Substitutions in a minibinder against the copper resistance protein CopC

Target, CopC from Parvularculaceae (possibly a single domain of the protein): MKRLLIGALAAAMITAGPAAAHVTIKSSNIEQGRVYDASPENSVPENLEISFSGDVGLAEIRLETTAGETIELEYVKPKEFLSEFVIPLPSLADGSYVFHWRALAKDGHAMNGKIEFSVR

Starting binder, 65 residues: SKEAEREALAFQKSGMDLIAEMRKQGLSKEAIEKVFALIDTTPPEEGKKGMERLKKLRKEILAAQ

Computed backbone of the complex, before any changes:
Amino acid sequence: MKRLLIGALAAAMITAGPAAAHVTIKSSNIEQGRVYDASPENSVPENLEISFSGDVGLAEIRLETTAGETIELEYVKPKEFLSEFVIPLPSLADGSYVFHWRALAKDGHAMNGKIEFSVR
Amino acid sequence: SKEAEREALAFQKSGMDLIAEMRKQGLSKEAIEKVFALIDTTPPEEGKKGMERLKKLRKEILAAQ
């Protein structure tokens, strides 16, 4: 529910200043908590696809095992503000993973989050 | 304002650049998390102050080496 409910306020509860119009994740093809396996219908995607509710500068992405081991990603972050990103994934061994992201809205707000998933 | 937005973006980028350098030099996770805390809690209208705080934090981290 973006938007005007949150926009320039007159009075009451939300003084309008631009309530910082925080961009949020709109969707990701990897679901939080998903467990993938070797079957064709439940294999880990070849790319992580992530979209945001508005244009962001992608400040950081990292993929790690839950033990803290960094998995190298072959991806060059775009310099443009975009709402969608396609991040190739390497082959992943069985294990549990955390994908970290940080994004900057054009107004300078920073946001971050993570997507946890496993491969069996 | 546009100036405030530019300053906020510059601050965020400077913080991330510092974190990247800290990782390259092998500084502790705790030290890196202090920089993340700063960039995560500084509102965009305070980008100039954020830059000053980032410079001070950088000095403190380096002095602790």

The site spans strand residues Glu60, Arg62, Arg102 and Leu104 of the target and neighbouring residues such as Phe81 and Asp107. The starting binder meets it with one face of helix 1, with Phe36 and Asp40 of helix 2, and with Pro44 in the following loop. All structures and binding effects here are computed predictions, and none has been measured. Substitutions always refer to the binder.

Mutant 1. Lys13Gln seems, in the prediction, to help binding, and becomes the current lead. Neither side chain at this helix 1 position holds a steady contact with the target, so contacts do not explain the gain. Removing a positive charge may suit a surface that carries several lysines and arginines.

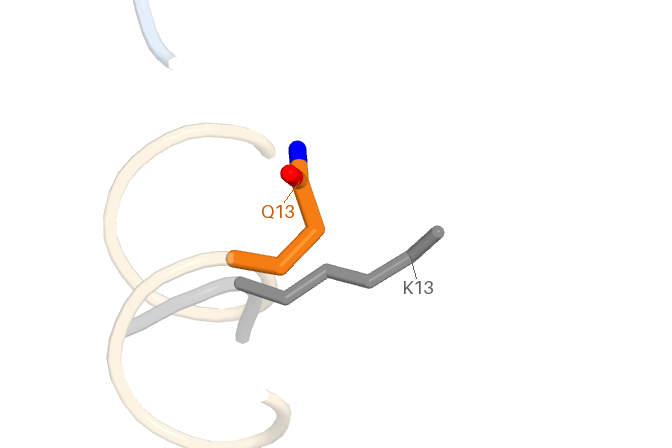
Lys13Gln, with no target residue near enough to draw; close-ups show the old side chain in gray, the new in orange and target residues in blue. Dashes in these pictures mark polar contacts in a single prediction; a bond that most other predictions lack is treated as absent in the text.

Mutant 2. With Glu5Lys/Leu9Ile, the predicted hold on the target loosens, and the lead stays. Both positions are in helix 1. Lys5 rests against target Asp107, as the glutamate did. Leu9 reached target Phe81, Leu104, Lys106 and Gly108, whereas the β-branched isoleucine keeps only Phe81 and Lys106, and binder Gln13 now meets Leu104. This mutant alone cannot assign the loss to either substitution.

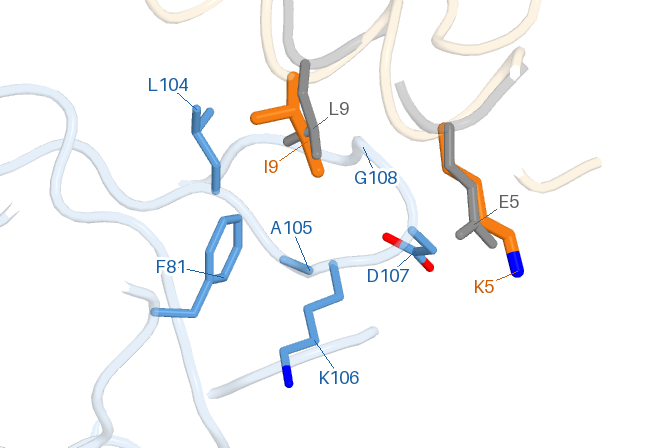
Glu5Lys/Leu9Ile near target Phe81, Leu104, Lys106, Asp107 and Gly108.

Mutant 3. Gln12Glu/Met16Lys, compared with the current lead, is predicted to reduce affinity sharply, and no reliable complex emerges. In the lead, Gln12 of helix 1 hydrogen-bonds to target Arg102 and lies against Leu104, while Met16 covers Glu60 and Arg102. Each new charge has a possible partner, but burying charges carries a desolvation cost that may outweigh the pairing.

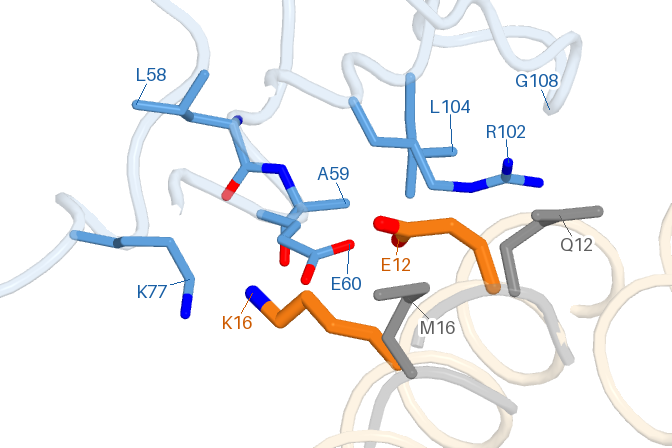
Gln12Glu/Met16Lys laid onto the lead's pose, near target Glu60, Arg102 and Leu104.

Mutant 4. Glu5Gln/Leu9Ile seems not to matter for predicted binding and is not kept. Gln5 stays against target Asp107, and Ile9 again gives up Leu104 and Gly108. Isoleucine is therefore tolerable in this pairing. Mutant 2 differs only by having lysine at position 5, which points to that residue as its liability, although the contacts do not show why.

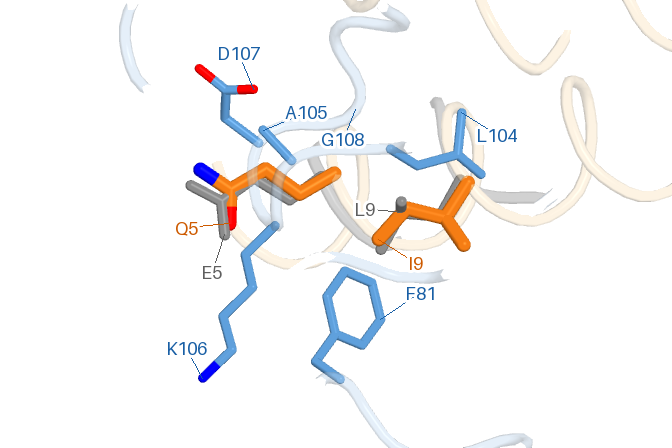
Glu5Gln/Leu9Ile near target Phe81, Leu104, Lys106 and Asp107.

Mutant 5. With Arg53Lys, the modelled hold is essentially unchanged, and the lead stands. The position is in helix 3, and neither basic side chain engages the target. Binder Leu9 loses its contact with target Lys106 at no apparent cost.

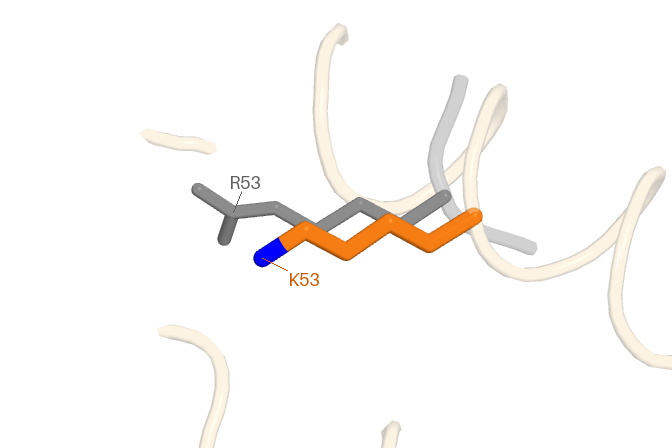
Arg53Lys, with no target residue close enough to draw.

Mutant 6. Ile39Trp/Asp40Gln is predicted to lower affinity greatly, leaving the binder without a dependable placement. Both original helix 2 residues meet target Arg102, Ile39 through packing and Asp40 through a salt bridge. Glutamine cannot supply the countercharge, and tryptophan may be too bulky for the space. Either could account for the result.

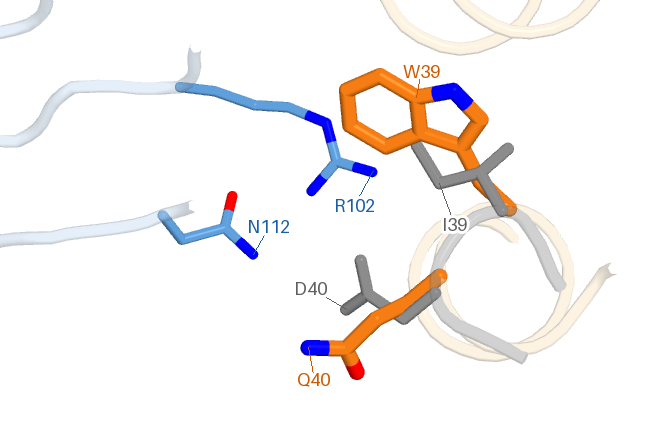
Ile39Trp/Asp40Gln laid onto the lead's pose, near target Arg102 and Asn112.

Mutant 7. Leu9Asp seems to hurt computed binding badly, and the model cannot settle on a complex. The leucine sat among target Phe81, Leu104, Lys106 and Gly108. Aspartate is shorter, charged and less favourable in a helix. As the only substitution here, it suggests that this largely nonpolar patch needs a hydrophobic partner.

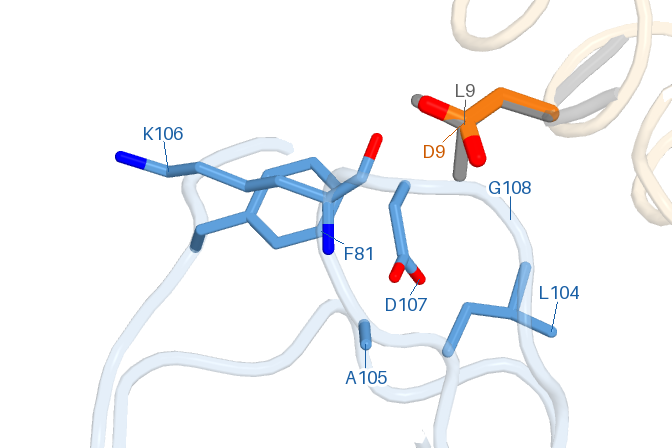
Leu9Asp laid onto the lead's pose, near target Phe81, Leu104, Lys106 and Gly108.

Mutant 8. With Ala8Ile/Gln12Lys, the predicted hold loosens severely, and the binding mode becomes uncertain. Ala8, in helix 1, only grazes target Asp107 and Gly108, where isoleucine might crowd the backbone. Lys12 would put a positive charge beside target Arg102 in place of glutamine's hydrogen bond. Both charged replacements of Gln12 accompany large losses, but neither is tested alone.

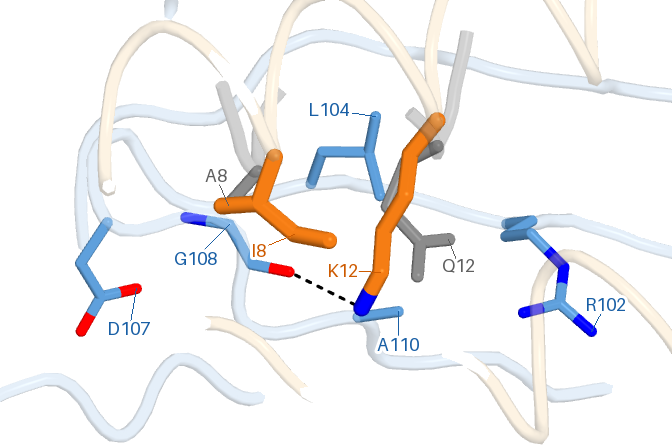
Ala8Ile/Gln12Lys near target Arg102, Leu104, Asp107 and Gly108.

Mutant 9. Ala20Ser/Pro44Ile is predicted to enhance affinity and becomes the current lead. Position 20, in helix 1, has no steady target contact before or after. In the loop, Pro44 lay on target Gly108 and His109, whereas Ile44 lies on Lys106 and Gly108, and the whole binder shifts. Its Glu5 moves from target Asp107 to Phe81 and Lys106, and its Leu9 leaves Leu104 and Lys106 and gains Gly57. The loop substitution is the likelier cause, though it is not isolated.

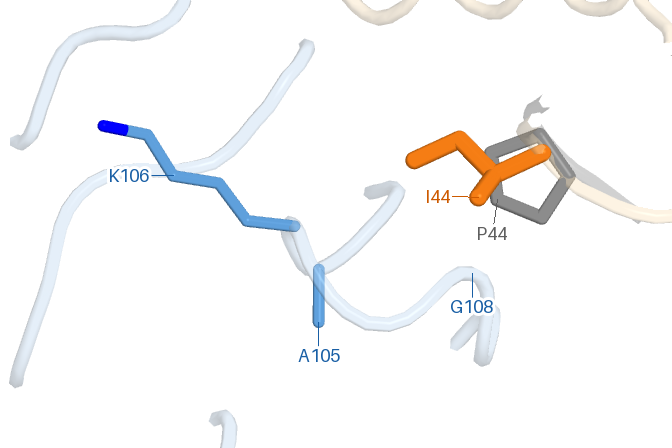
Pro44Ile near target Ala105, Lys106 and Gly108, with the old binder laid onto the new pose.

Mutant 10. Arg23Glu seems to be very damaging to predicted binding, and no trustworthy pose remains. Arg23, in helix 1, forms a salt bridge with target Glu60 while sitting close to the like charge of Arg62. Glutamate could in principle pair with Arg62, but the loss of the bridge and new repulsion from Glu60 probably dominate.

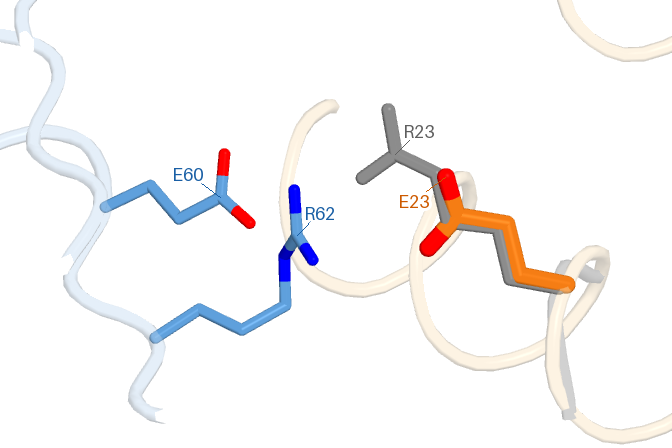
Arg23Glu laid onto the lead's pose, near target Glu60 and Arg62.

Mutant 11. With Arg6Tyr, the computed hold stays about the same, so the lead is retained. Arg6, in helix 1, only brushes target Lys79, and the tyrosine ring packs against it. Extra packing on a flexible lysine at the rim appears to be worth little.

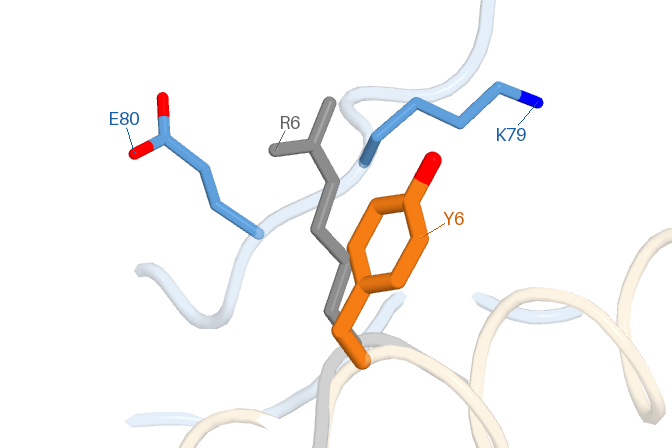
Arg6Tyr near target Lys79 and Glu80.

Mutant 12. Gln13Met/Ser14Leu is expected to reduce affinity and is dropped. In the shifted pose, Gln13 hydrogen-bonds to the backbone of target Leu58 and Pro78, also bonds to Lys79, and rests on Ala59 and Lys77. Methionine packs against Ala59, Lys77 and Lys79 but makes none of those bonds. This is the likely cost, since neighbouring position 14 has no steady target contact as serine or leucine.

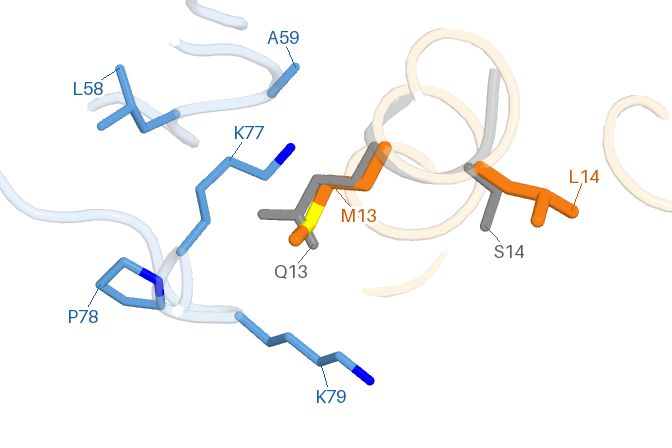
Gln13Met/Ser14Leu near target Leu58, Ala59, Lys77, Pro78 and Lys79.

Mutant 13. Lys24Arg seems to make little difference to modelled binding and is not adopted. Lys24, late in helix 1, forms a salt bridge with target Glu72 that arginine does not maintain. Binder Ser20 meanwhile gains a hydrogen bond to target Glu60. The bridge may be dispensable, or the new bond may offset its loss.

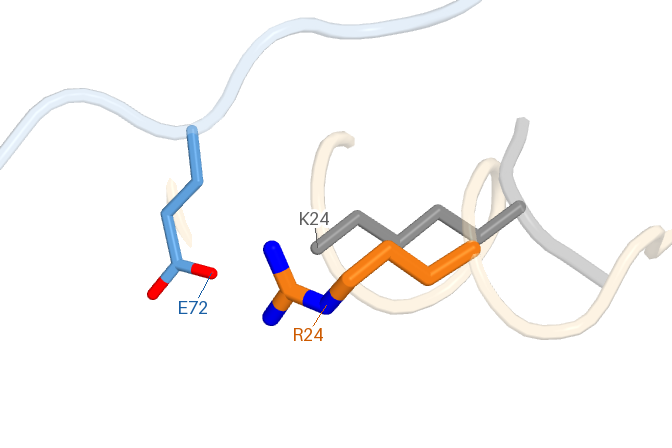
Lys24Arg near target Glu72.

Mutant 14. With Leu9Lys/Asp17Glu, the predicted hold weakens drastically, and the binder cannot be placed with confidence. In the lead, Leu9 nestles against target Gly57, Lys79, Glu80 and Phe81, and Asp17, further along helix 1, pairs with Lys77. Glutamate preserves that charge, though with a longer reach. Lys9 is the stronger suspect, given the effect of aspartate at that position.

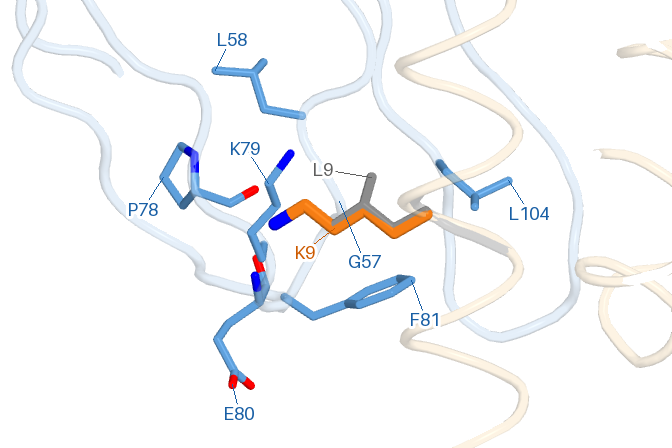
Leu9Lys from this mutant, laid onto the lead's pose near target Gly57, Lys79, Glu80 and Phe81.

Mutant 15. Ala8Thr/Phe36His is predicted to preserve affinity, and the lead is unchanged. Threonine skims target Leu104 just as alanine did. His36, in helix 2, gives up phenylalanine's faint contact with target Arg102, and binder Met16 slips off Ala59. All of these contacts appear marginal.

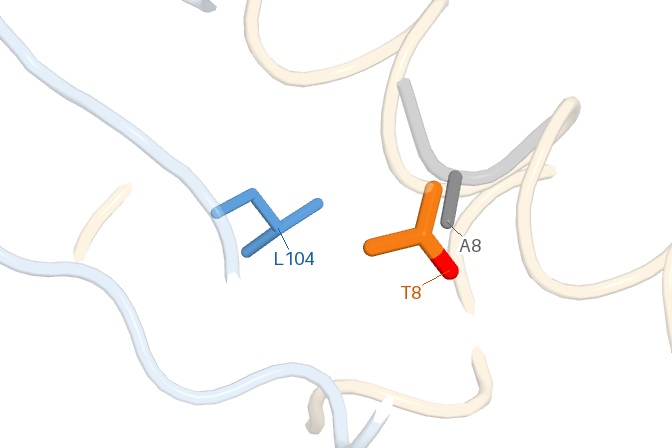
Ala8Thr from this mutant, near target Leu104.

Mutant 16. Ala8Gly/Met16Ile seems to hurt predicted binding substantially and is discarded. Gly8 still grazes target Leu104, and Ile16 keeps Glu60 and Arg102 but loses Ala59. That contact also disappeared harmlessly in mutant 15, so the contacts explain little. Glycine may destabilise helix 1, or rigid isoleucine may fit less well than flexible methionine.

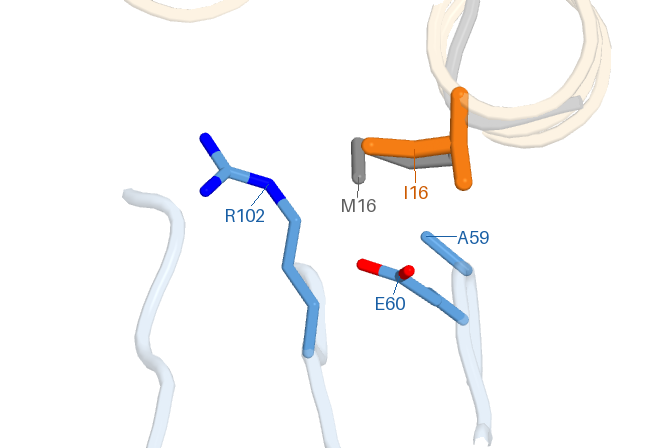
Met16Ile from this mutant, near target Ala59, Glu60 and Arg102.

Mutant 17. With Glu5Gln/Ile44Ala, the predicted hold tightens, and this mutant becomes the current lead. Gln5 keeps glutamate's packing on target Phe81 and Lys106. Ala44 retains Gly108 and releases Lys106, and binder Met16 again leaves Ala59. Contacts do not account for the gain, and neither substitution can take sole credit, but position 44 evidently does not need a large side chain.

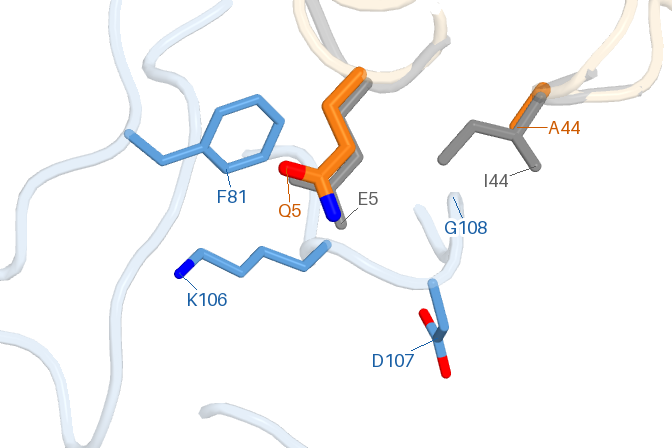
Glu5Gln/Ile44Ala near target Phe81, Lys106 and Gly108, with the old binder laid onto the new pose.

Mutant 18. Ala44Pro/Lys55Gln, compared with the current lead, is predicted to reduce affinity greatly and is not kept. Position 55, in helix 3, stays clear of the target. Pro44 regains target His109 alongside Gly108, and the binder shifts toward its earlier arrangement: Gln5 leaves target Phe81 and Lys106 for Asp107, and Leu9 trades Gly57 for Leu104 and Gly108. Together with mutant 9, this suggests that proline steers the binder into a less favourable pose.

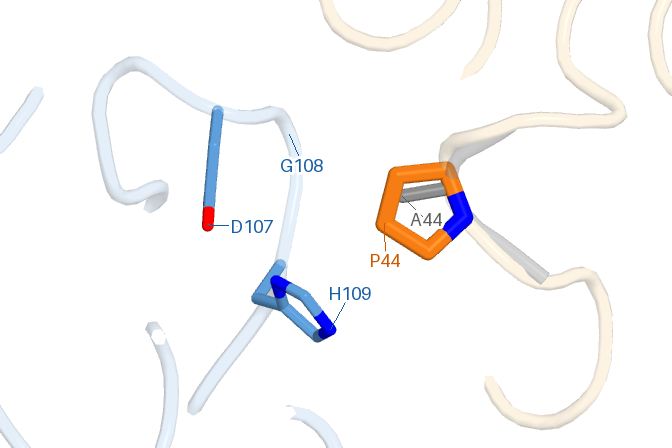
Ala44Pro from this mutant, near target Asp107, Gly108 and His109, with the old binder laid onto the new pose.

The best design overall is mutant 17, which carries Glu5Gln/Lys13Gln/Ala20Ser/Pro44Ala relative to the start. Its interface is modelled with confidence, and it is predicted to bind far better than the starting binder.

Final sequence: SKEAQREALAFQQSGMDLISEMRKQGLSKEAIEKVFALIDTTPAEEGKKGMERLKKLRKEILAAQ

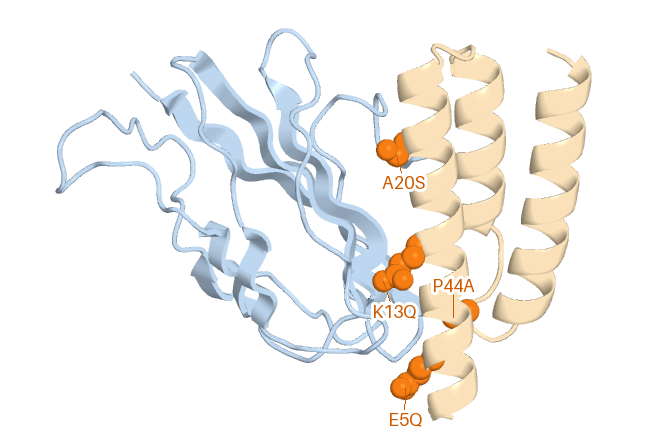
The final complex, with the target in pale blue, the binder in pale orange and side chains that differ from the start as orange spheres.

For this target, the predictions favor an interface carried by helix 1, with uncharged residues at its centre. Binder position 9 needs a hydrophobic side chain such as leucine against target Phe81. Gln12 and Gln13 supply hydrogen bonds, to target Arg102 and to the backbone of Leu58 and Pro78 respectively, and flexible Met16 covers Glu60 and Arg102. Around this centre, the favored design pairs its Asp17 with target Lys77 and its Asp40 with Arg102. Arg23 is worth keeping, although its bridge to target Glu60 does not appear in the final model. Glutamine suits position 5, and alanine suits position 44 beside target Gly108.

The predictions argue against charge at position 9, lysine at 5, glutamate at 23 and, probably, proline at 44. On the evidence of paired substitutions only, they also discourage charging positions 12 and 16, removing the amide at 13 or the acid at 40, and placing glycine at 8 or isoleucine at 16. Positions 6, 24, 36 and 53 tolerate the replacements tried, with no predicted gain.